# Side-chain replacements in a nanobody against a MoaD family protein

The target was a MoaD family protein from Thermoprotei, possibly a single domain of it: MKIIIRLYGQLQIDYNTREIVVEVNENNLTVKKLLDIINEKHLPGILEKIFGRNTRATHVLLHNGTAVKDLEEKISDEDVIAILPPAVGGRCE

The starting nanobody, numbered sequentially along the chain like the target, was: EVQLQASGGGLVQPGGSLRLSCAASGITLSGTIMSWYRQAPGKQREVVATIVDDGRPVYQDSVEGRFTISRDMAKNTVYLQMNSLKPEDTAVYFCNADILRRGALDYWGQGTQVTVSS

Computed backbone of the complex, before any changes:
Amino acid sequence: MKIIIRLYGQLQIDYNTREIVVEVNENNLTVKKLLDIINEKHLPGILEKIFGRNTRATHVLLHNGTAVKDLEEKISDEDVIAILPPAVGGRCE
Amino acid sequence: EVQLQASGGGLVQPGGSLRLSCAASGITLSGTIMSWYRQAPGKQREVVATIVDDGRPVYQDSVEGRFTISRDMAKNTVYLQMNSLKPEDTAVYFCNADILRRGALDYWGQGTQVTVSS
């Protein structure tokens, strides 16, 4: 299956790209598994940026535009995963 | 048909301010991630600021604290308030609408020139 990763904010600068396309030969891919794959093969250090210590605000993960609440969410072909850095100002609405 | 119309560029002195506008038609800001990008001569286009569909702003490090992205849902318009402008902010500024659905379509507006020169 083919998954599209979109990067926002400083992440685009850090990795010098706004998106990557990840091809995975698995029938039961989760967000968690996908994050492990991209950390190892595509975006070295991305897990540290998303889940690293000393951050009060966390990166936001969107799955087809909807916030990921459970890393065990299943991923389908041509799905879009967006990774957004923490927002300044903290408003959610 | 989706159209993004960027405006508000101009020539300003260092330390000055400008406000860019991006009026959208054919698409609503609800469910859309809006971004401003810029491209200086001879350089690659780079993201400046993003506002997600819930209104949360995200900035690149070099503009955080100086630039503010905002939106007016009633006018279907996104703004970039640029304060404390520096010569390195000189670029053509573009707005982008990103629909994060399967198939990942996005749309680009025409650029508006910002020049910061003493």
């Amino acid at each position: 299956m083919k998954i599209i990763i979109r990067l926002y904010g400083q992440l685009q600068i850090d990795y010098n790209t706004r998106e990557i396309v990840v091809e995975v030969n698995e029938n039961n891919l989760t967000v968690k598994k996908l994050l492990d794959i991209i950390n190892e093969k595509h975006l070295p250090g991305i897990l540290e940026k998303i889940f690293g210590r000393n951050t009060r605000a966390t990166h936001v993960l969107l799955h087809n535009g909807t916030a990921v609440k459970d890393l065990e969410e299943k991923i389908s072909d041509e799905d879009v995963i967006a990774i957004l850095p923490p927002a300044v100002g903290g408003r959610c609405e | 048909e989706v159209q993004l119309q960027a405006s508000g560029g101009g020539l300003v002195q260092p330390g000055g301010s400008l406000r860019l506008s991006c009026a959208a038609s054919g698409i609503t800001l609800s469910g859309t991630i809006m971004s401003w990008y810029r491209q200086a001569p001879g350089k690659q286009r780079e993201v400046v600021a993003t506002i997600v569909d819930d209104g949360r702003p995200v900035y690149q490090d070099s503009v955080e604290g100086r630039f503010t992205i905002s939106r007016d849902m009633a006018k279907n318009t996104v703004y970039l308030q640029m304060n404390s402008l520096k010569p390195e902010d000189t670029a053509v500024y573009f707005c982008n609408a990103d629909i994060l659905r399967r198939g990942a379509l996005d749309y680009w507006g025409q650029g508006t020139q910002v020049t910061v020169s003493s």

All structures and binding effects described here were computed, and only experiments could confirm them.

1. Ile33Val + Val52Thr + Ala104Leu was predicted to bind better than the starting nanobody and became the template. In CDR3, Leu104 lost alanine's backbone hydrogen bond to target Arg6 but packed against that residue as well as Ile4, so its longer nonpolar side chain may have covered this strand better. Val33 in CDR1 kept the contact with target Tyr8, while Thr52 in CDR2 only grazed target Leu84.

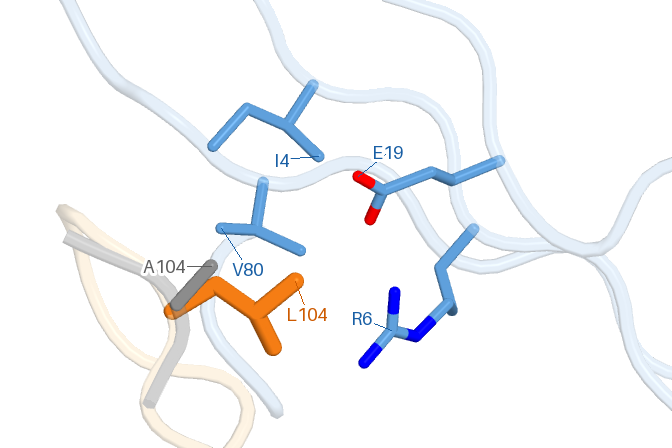
Ala104Leu near target Ile4 and Arg6, with the old side chain gray, the new one orange and target residues blue. Here and below, any dashes link polar atoms that lie close in one sampled model; the description keeps to bonds found in a majority of the models.

2. Tyr59Arg + Asp98Glu + Leu100Phe was predicted to bind worse than the template. The longer Glu98 added a salt bridge to target Arg18, and Arg59 made a backbone hydrogen bond to target Pro86. Phe100 spread onto target Asn64, Val80 and Ala82 but lost the backbone hydrogen bond to Gly65. Binder Thr50 also left target Tyr8, and such losses may have outweighed the gains.

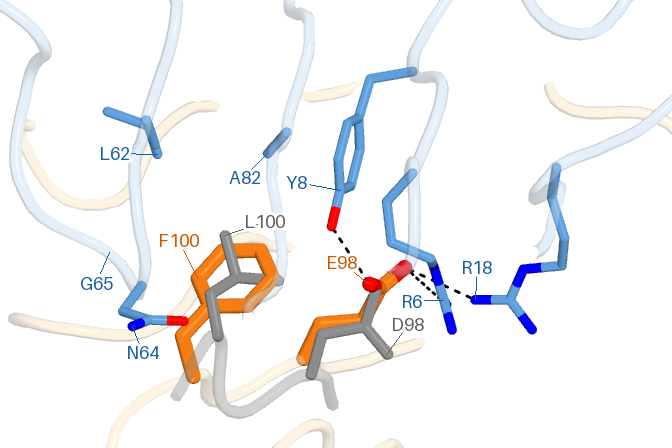
Leu100Phe and Asp98Glu with target Arg6, Tyr8, Arg18 and Gly65.

3. The calculation strongly disfavored Ser35Asn + Thr50Val + Leu100Phe and found no reliable binding pose. In the template, Thr50 and Leu100 lay against target Tyr8, with Ser35 at its edge. Changing all three may have disturbed the fit around that ring.

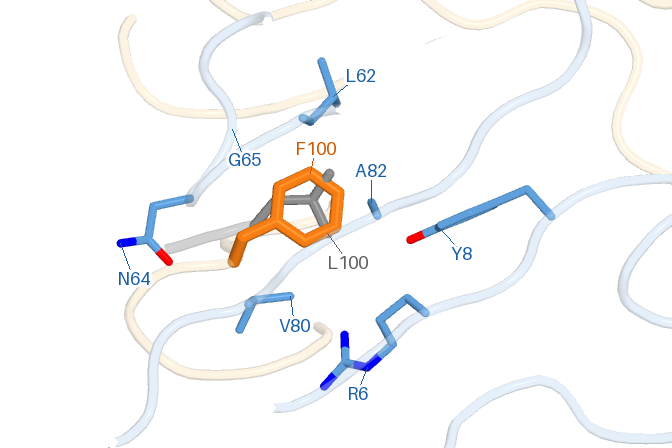
Leu100Phe near target Tyr8, Gly65 and Val80.

4. Arg56Phe + Tyr59His + Asp106Tyr was predicted to bind far worse, and its placement on the target was uncertain. Tyrosine could not reproduce the salt bridges from Asp106 to target Arg6 and Arg18, nor could phenylalanine's side chain replace the hydrogen bond from Arg56 to the backbone of target Pro85. Either loss could have mattered.

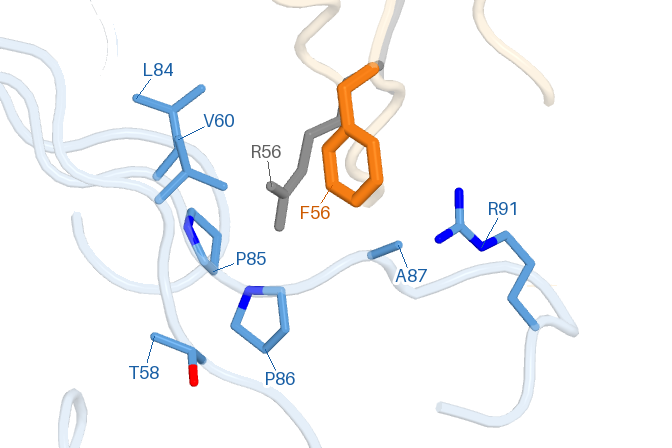
Arg56Phe beside target Val60, Pro85, Pro86 and Ala87.

5. Arg56Trp + Pro57Tyr + Tyr59Ser, all in CDR2, was strongly disfavored. Trp56 lay broadly across target Val60 and the stretch from Leu84 to Ala87, but without arginine's hydrogen bond. Tyr57 only brushed the target, and the small Ser59 gave up most of tyrosine's contact with target Val88. More aromatic surface at 56 and 57 was apparently not enough.

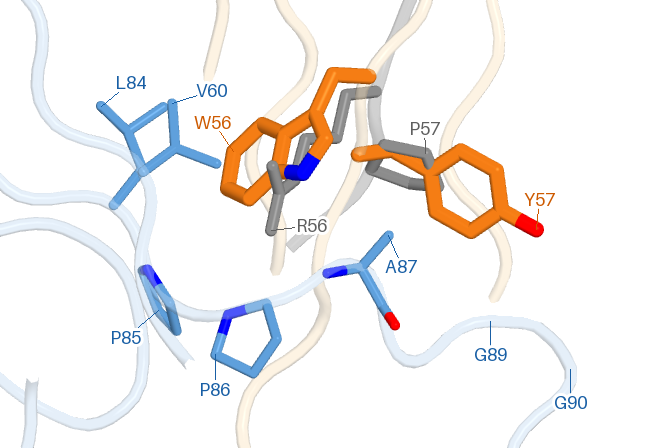
Arg56Trp and Pro57Tyr along target Leu84 to Ala87.

6. With Val33Leu + Ser35Thr + Thr50Ser, predicted binding was much worse, and no dependable pose emerged. All three positions had bordered target Tyr8. The replacements were chemically mild, which suggests that this pocket was sensitive to shape, although no single culprit could be identified.

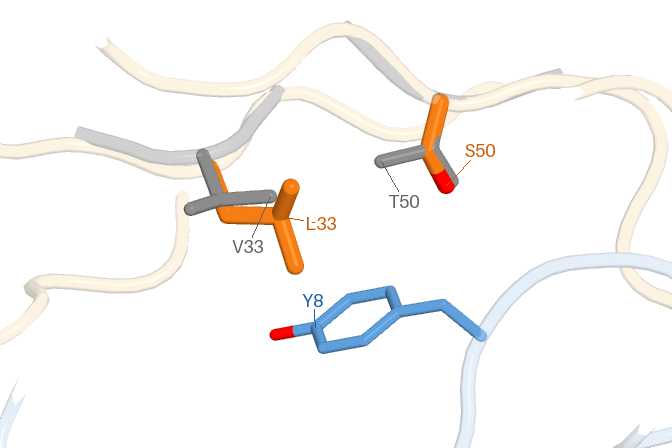
Val33Leu and Thr50Ser around target Tyr8, with the variant laid onto the template's pose.

7. Val33Ser + Arg56Gly + Arg101Leu was heavily disfavored and could not be placed with confidence. Serine offered less nonpolar surface to target Tyr8, and glycine removed the side chain that had reached target Val60, Pro86 and Ala87. These losses seem likelier causes than the change at Arg101, which had hardly met the target.

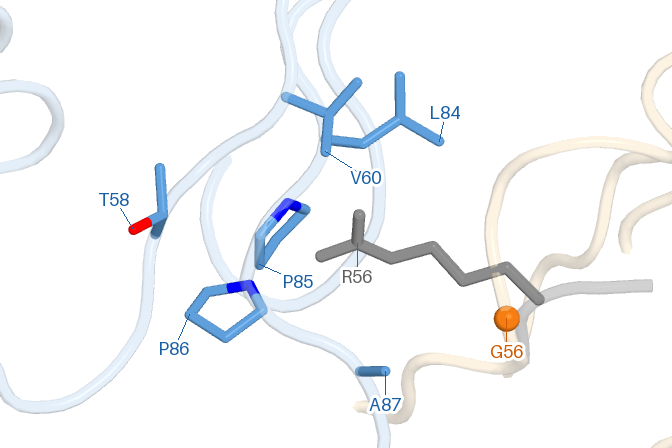
Arg56Gly near target Val60, Pro86 and Ala87, overlaid on the template's pose.

8. The calculation favored Asp54Glu + Arg56Tyr + Asp106Glu, which replaced design 1 as the template. Tyr56 packed against target His59 and Ala87 and hydrogen-bonded to the Ala87 backbone, so pairing a ring with a polar tip may have suited this loop region. Glu106 preserved the salt bridges to target Arg6 and Arg18, and binder Val58 gained contact with target Leu84. Position 54 made no lasting contact before or after.

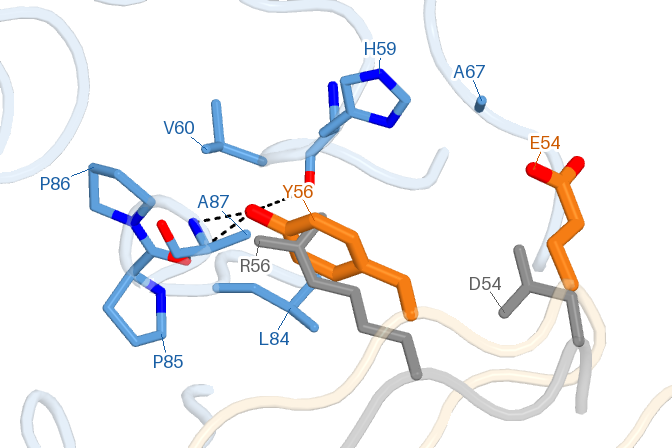
Arg56Tyr and Asp54Glu near target His59 and Ala87.

9. Pro57Ala + Leu100Phe + Arg102Lys was predicted to bind better than design 8 and was carried forward as the template. Phe100 traded a backbone hydrogen bond to target Gly65 for packing across Asn64, Gly65, Val80 and Ala82. Lys102 lost arginine's contacts, including a salt bridge to target Asp79. Ala57 only skimmed the target, but binder Thr52 settled against target Leu84, perhaps because removing proline let CDR2 adjust.

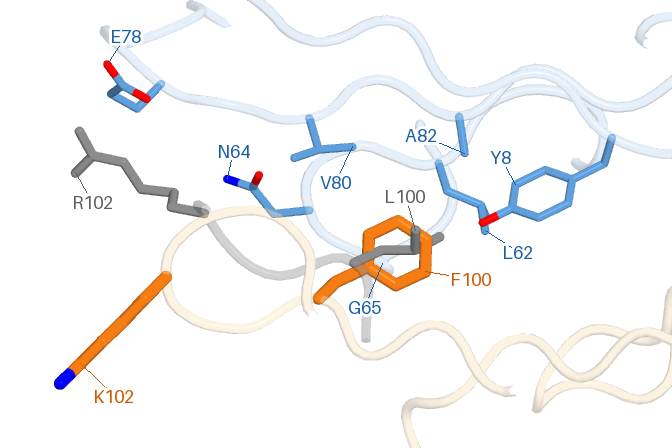
Leu100Phe and Arg102Lys with target Asn64, Gly65, Glu78, Val80 and Ala82.

10. Glu54Asp + Ala57Trp + Leu104Phe was predicted to bind far worse than design 9. Yet Asp54 gained a hydrogen bond to target His59, Trp57 reached the target's tail from Gly90 to Cys92, and Phe104 added target Val80 to its contact with Arg6. The contacts did not explain the drop.

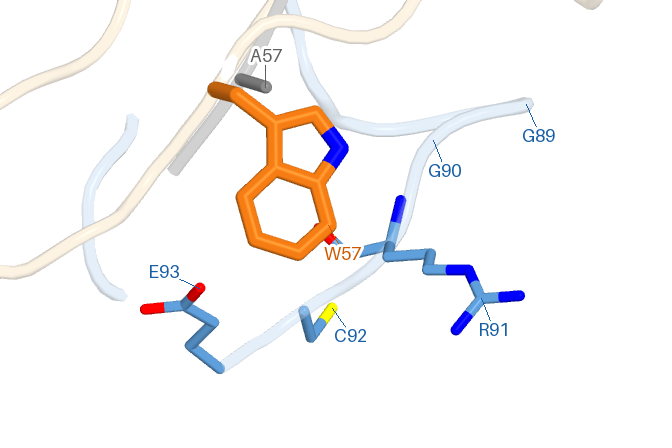
Ala57Trp against target Gly90, Arg91 and Cys92.

11. Thr28Ser + Glu54Ala + Phe100Leu left predicted binding about the same, and the template was kept. Leu100 restored the backbone hydrogen bond to target Gly65 and picked up Tyr8 and Leu62, while leaving Asn64 and Ala82. Positions 28 and 54 had no firm contacts. Leucine and phenylalanine thus looked like comparable ways to cover this largely nonpolar patch.

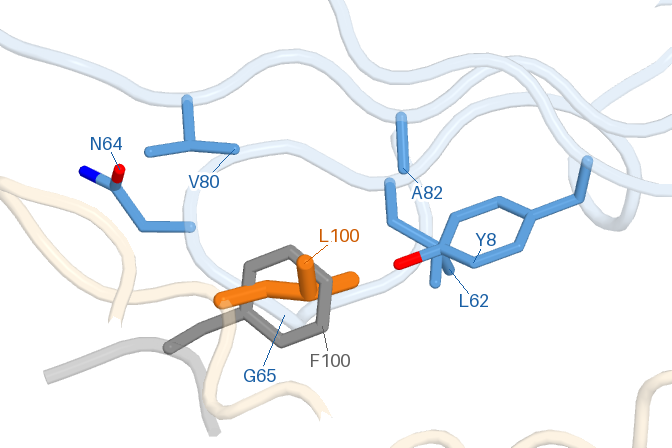
Phe100Leu among target Tyr8, Leu62, Gly65 and Val80.

12. Gly31Asn + Val33Ile + Ala57Pro was disfavored by the calculation. Ile33 met target Tyr8 as valine had, and neither Asn31 nor Pro57 held on to the target. Binder Thr52 lost its contact with target Leu84, possibly because proline constrained CDR2 again.

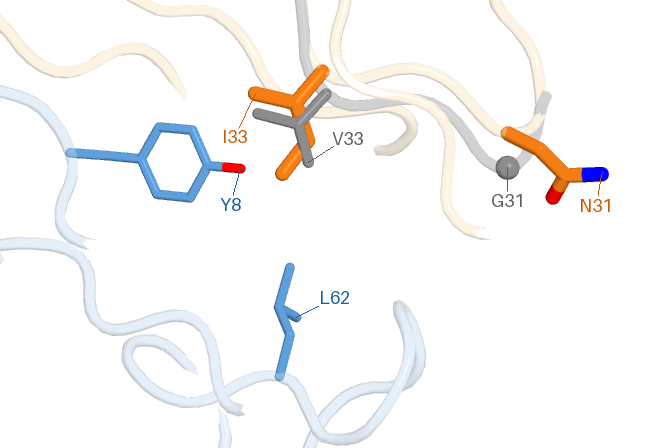
Val33Ile and Gly31Asn with target Tyr8 and Leu62.

13. For Glu54Asp + Ala57Pro + Leu104Ala, the prediction was much worse binding. Asp54 and Pro57 made no stable contacts, and Ala104 appeared too short to cover target Arg6 as leucine had. Binder Tyr37 also lost its hydrogen bond and packing with target Arg18, and binder Thr52 again left target Leu84.

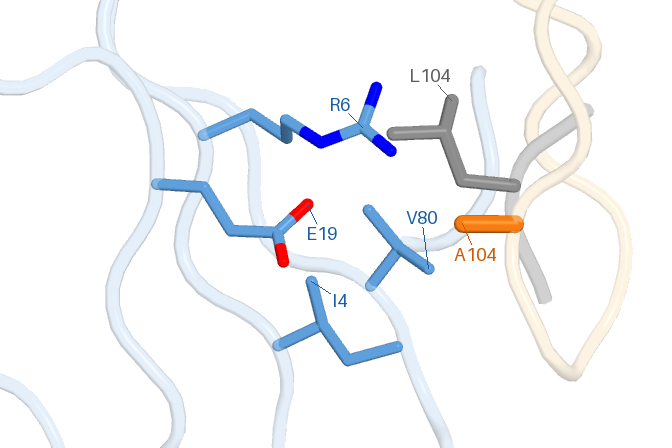
Leu104Ala near target Ile4, Arg6 and Val80.

14. Val33Ile + Gly55Asp + Gly103Ser was neither favored nor disfavored, so design 9 remained the template. Ile33 reached target Leu62 as well as Tyr8, while Asp55 and Ser103 made no steady contact. Binder Thr52 and Val58 both left target Leu84, suggesting that lost packing there could not alone explain the outcome of design 12.

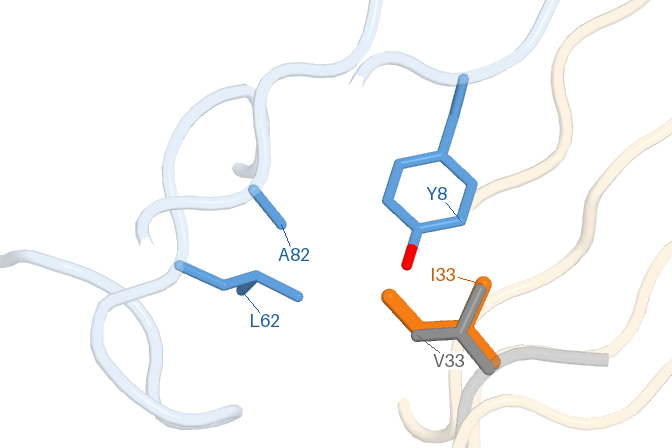
Val33Ile beside target Tyr8 and Leu62.

15. The calculation strongly disfavored Tyr56Asp + Phe100Leu + Leu104Gln. The short, charged Asp56 scarcely reached target His59, and the polar Gln104 made only glancing contact with target Arg6. Leu100 packed against target Arg6, Tyr8 and Val80. Since leucine had been tolerated there in design 11, the lost packing at 56 and 104 was the likelier cause.

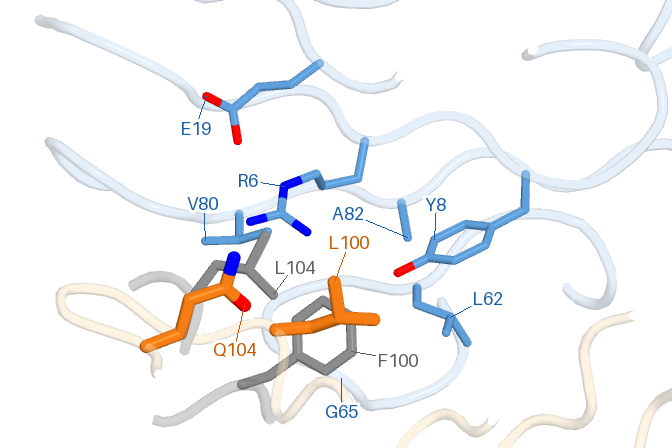
Phe100Leu and Leu104Gln with target Arg6, Tyr8 and Val80.

16. Val33Glu + Thr52Val + Tyr59Gln was predicted to bind far worse. Val52 kept the contact with target Leu84, and position 59 stayed peripheral. Glu33 packed against target Tyr8 and Leu62, but a carboxylate among those side chains probably paid a price for shedding water. Binder Asp98 also stopped packing against target Tyr8.

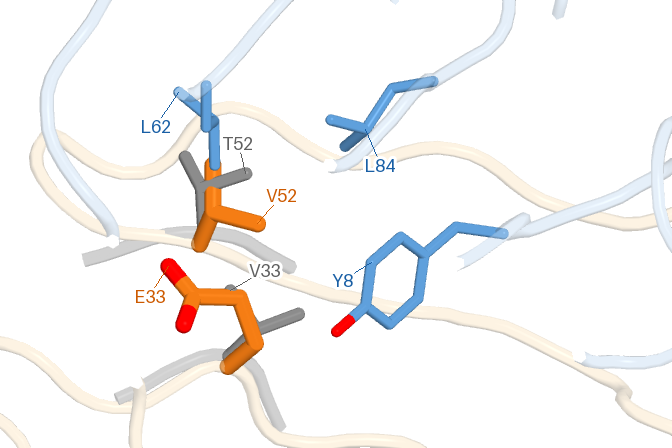
Val33Glu and Thr52Val near target Tyr8, Leu62 and Leu84.

17. Val33Ile + Ala57Pro + Phe100Leu was predicted to bind worse than the template. Ile33 stayed on target Tyr8 and Leu100 hydrogen-bonded to the backbone of target Gly65, but CDR2 lost its packing against target His59 and Leu84. Ile33 and Leu100 had each appeared in a design with no net change, so suspicion fell on Pro57, although it was never tested alone.

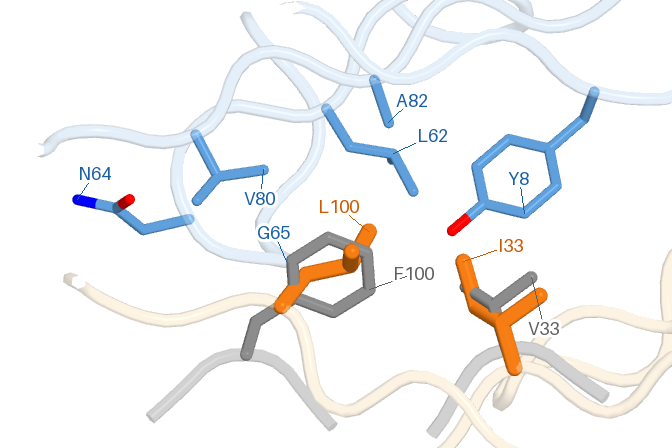
Phe100Leu and Val33Ile with target Tyr8, Leu62 and Gly65.

Design 9 was the best overall. It had a confidently modelled interface and was predicted to bind far better than the starting nanobody. It carried Ile33Val + Val52Thr + Asp54Glu + Arg56Tyr + Pro57Ala + Leu100Phe + Arg102Lys + Ala104Leu + Asp106Glu: EVQLQASGGGLVQPGGSLRLSCAASGITLSGTVMSWYRQAPGKQREVVATITDEGYAVYQDSVEGRFTISRDMAKNTVYLQMNSLKPEDTAVYFCNADIFRKGLLEYWGQGTQVTVSS

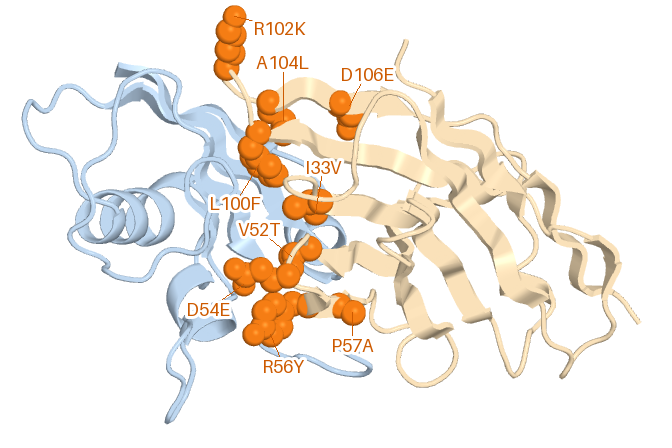
The final complex, with the target pale blue, the binder pale orange and the side chains that differ from the start as orange spheres.

Because replacements always came in groups, the preferences of single positions remain inferences. The predictions favored a close fit around target Tyr8, from valine or isoleucine at binder position 33, Thr50 and the hydrogen-bonding Asp98. They favored acidic side chains at 98 and 106 facing the target's Arg6 and Arg18, leucine at 104 over Arg6, and phenylalanine or leucine at 100 against target Gly65 and Val80. In CDR2, they favored Tyr56 against target His59 and alanine at 57. The unchanged framework residues Tyr37, Val47, Gln60 and Asp61 held the target from Gly9 to Ile13.

The calculation disfavored designs that put a polar or charged side chain at 33, reshaped 35 and 50 together, removed the charge at 106, or replaced Tyr59 or Leu104. The same went for designs with proline restored or an aromatic ring at 57, or with glycine, aspartate, phenylalanine or tryptophan at 56. Extra contacts alone, especially with the target's tail, were no guarantee of better predicted binding.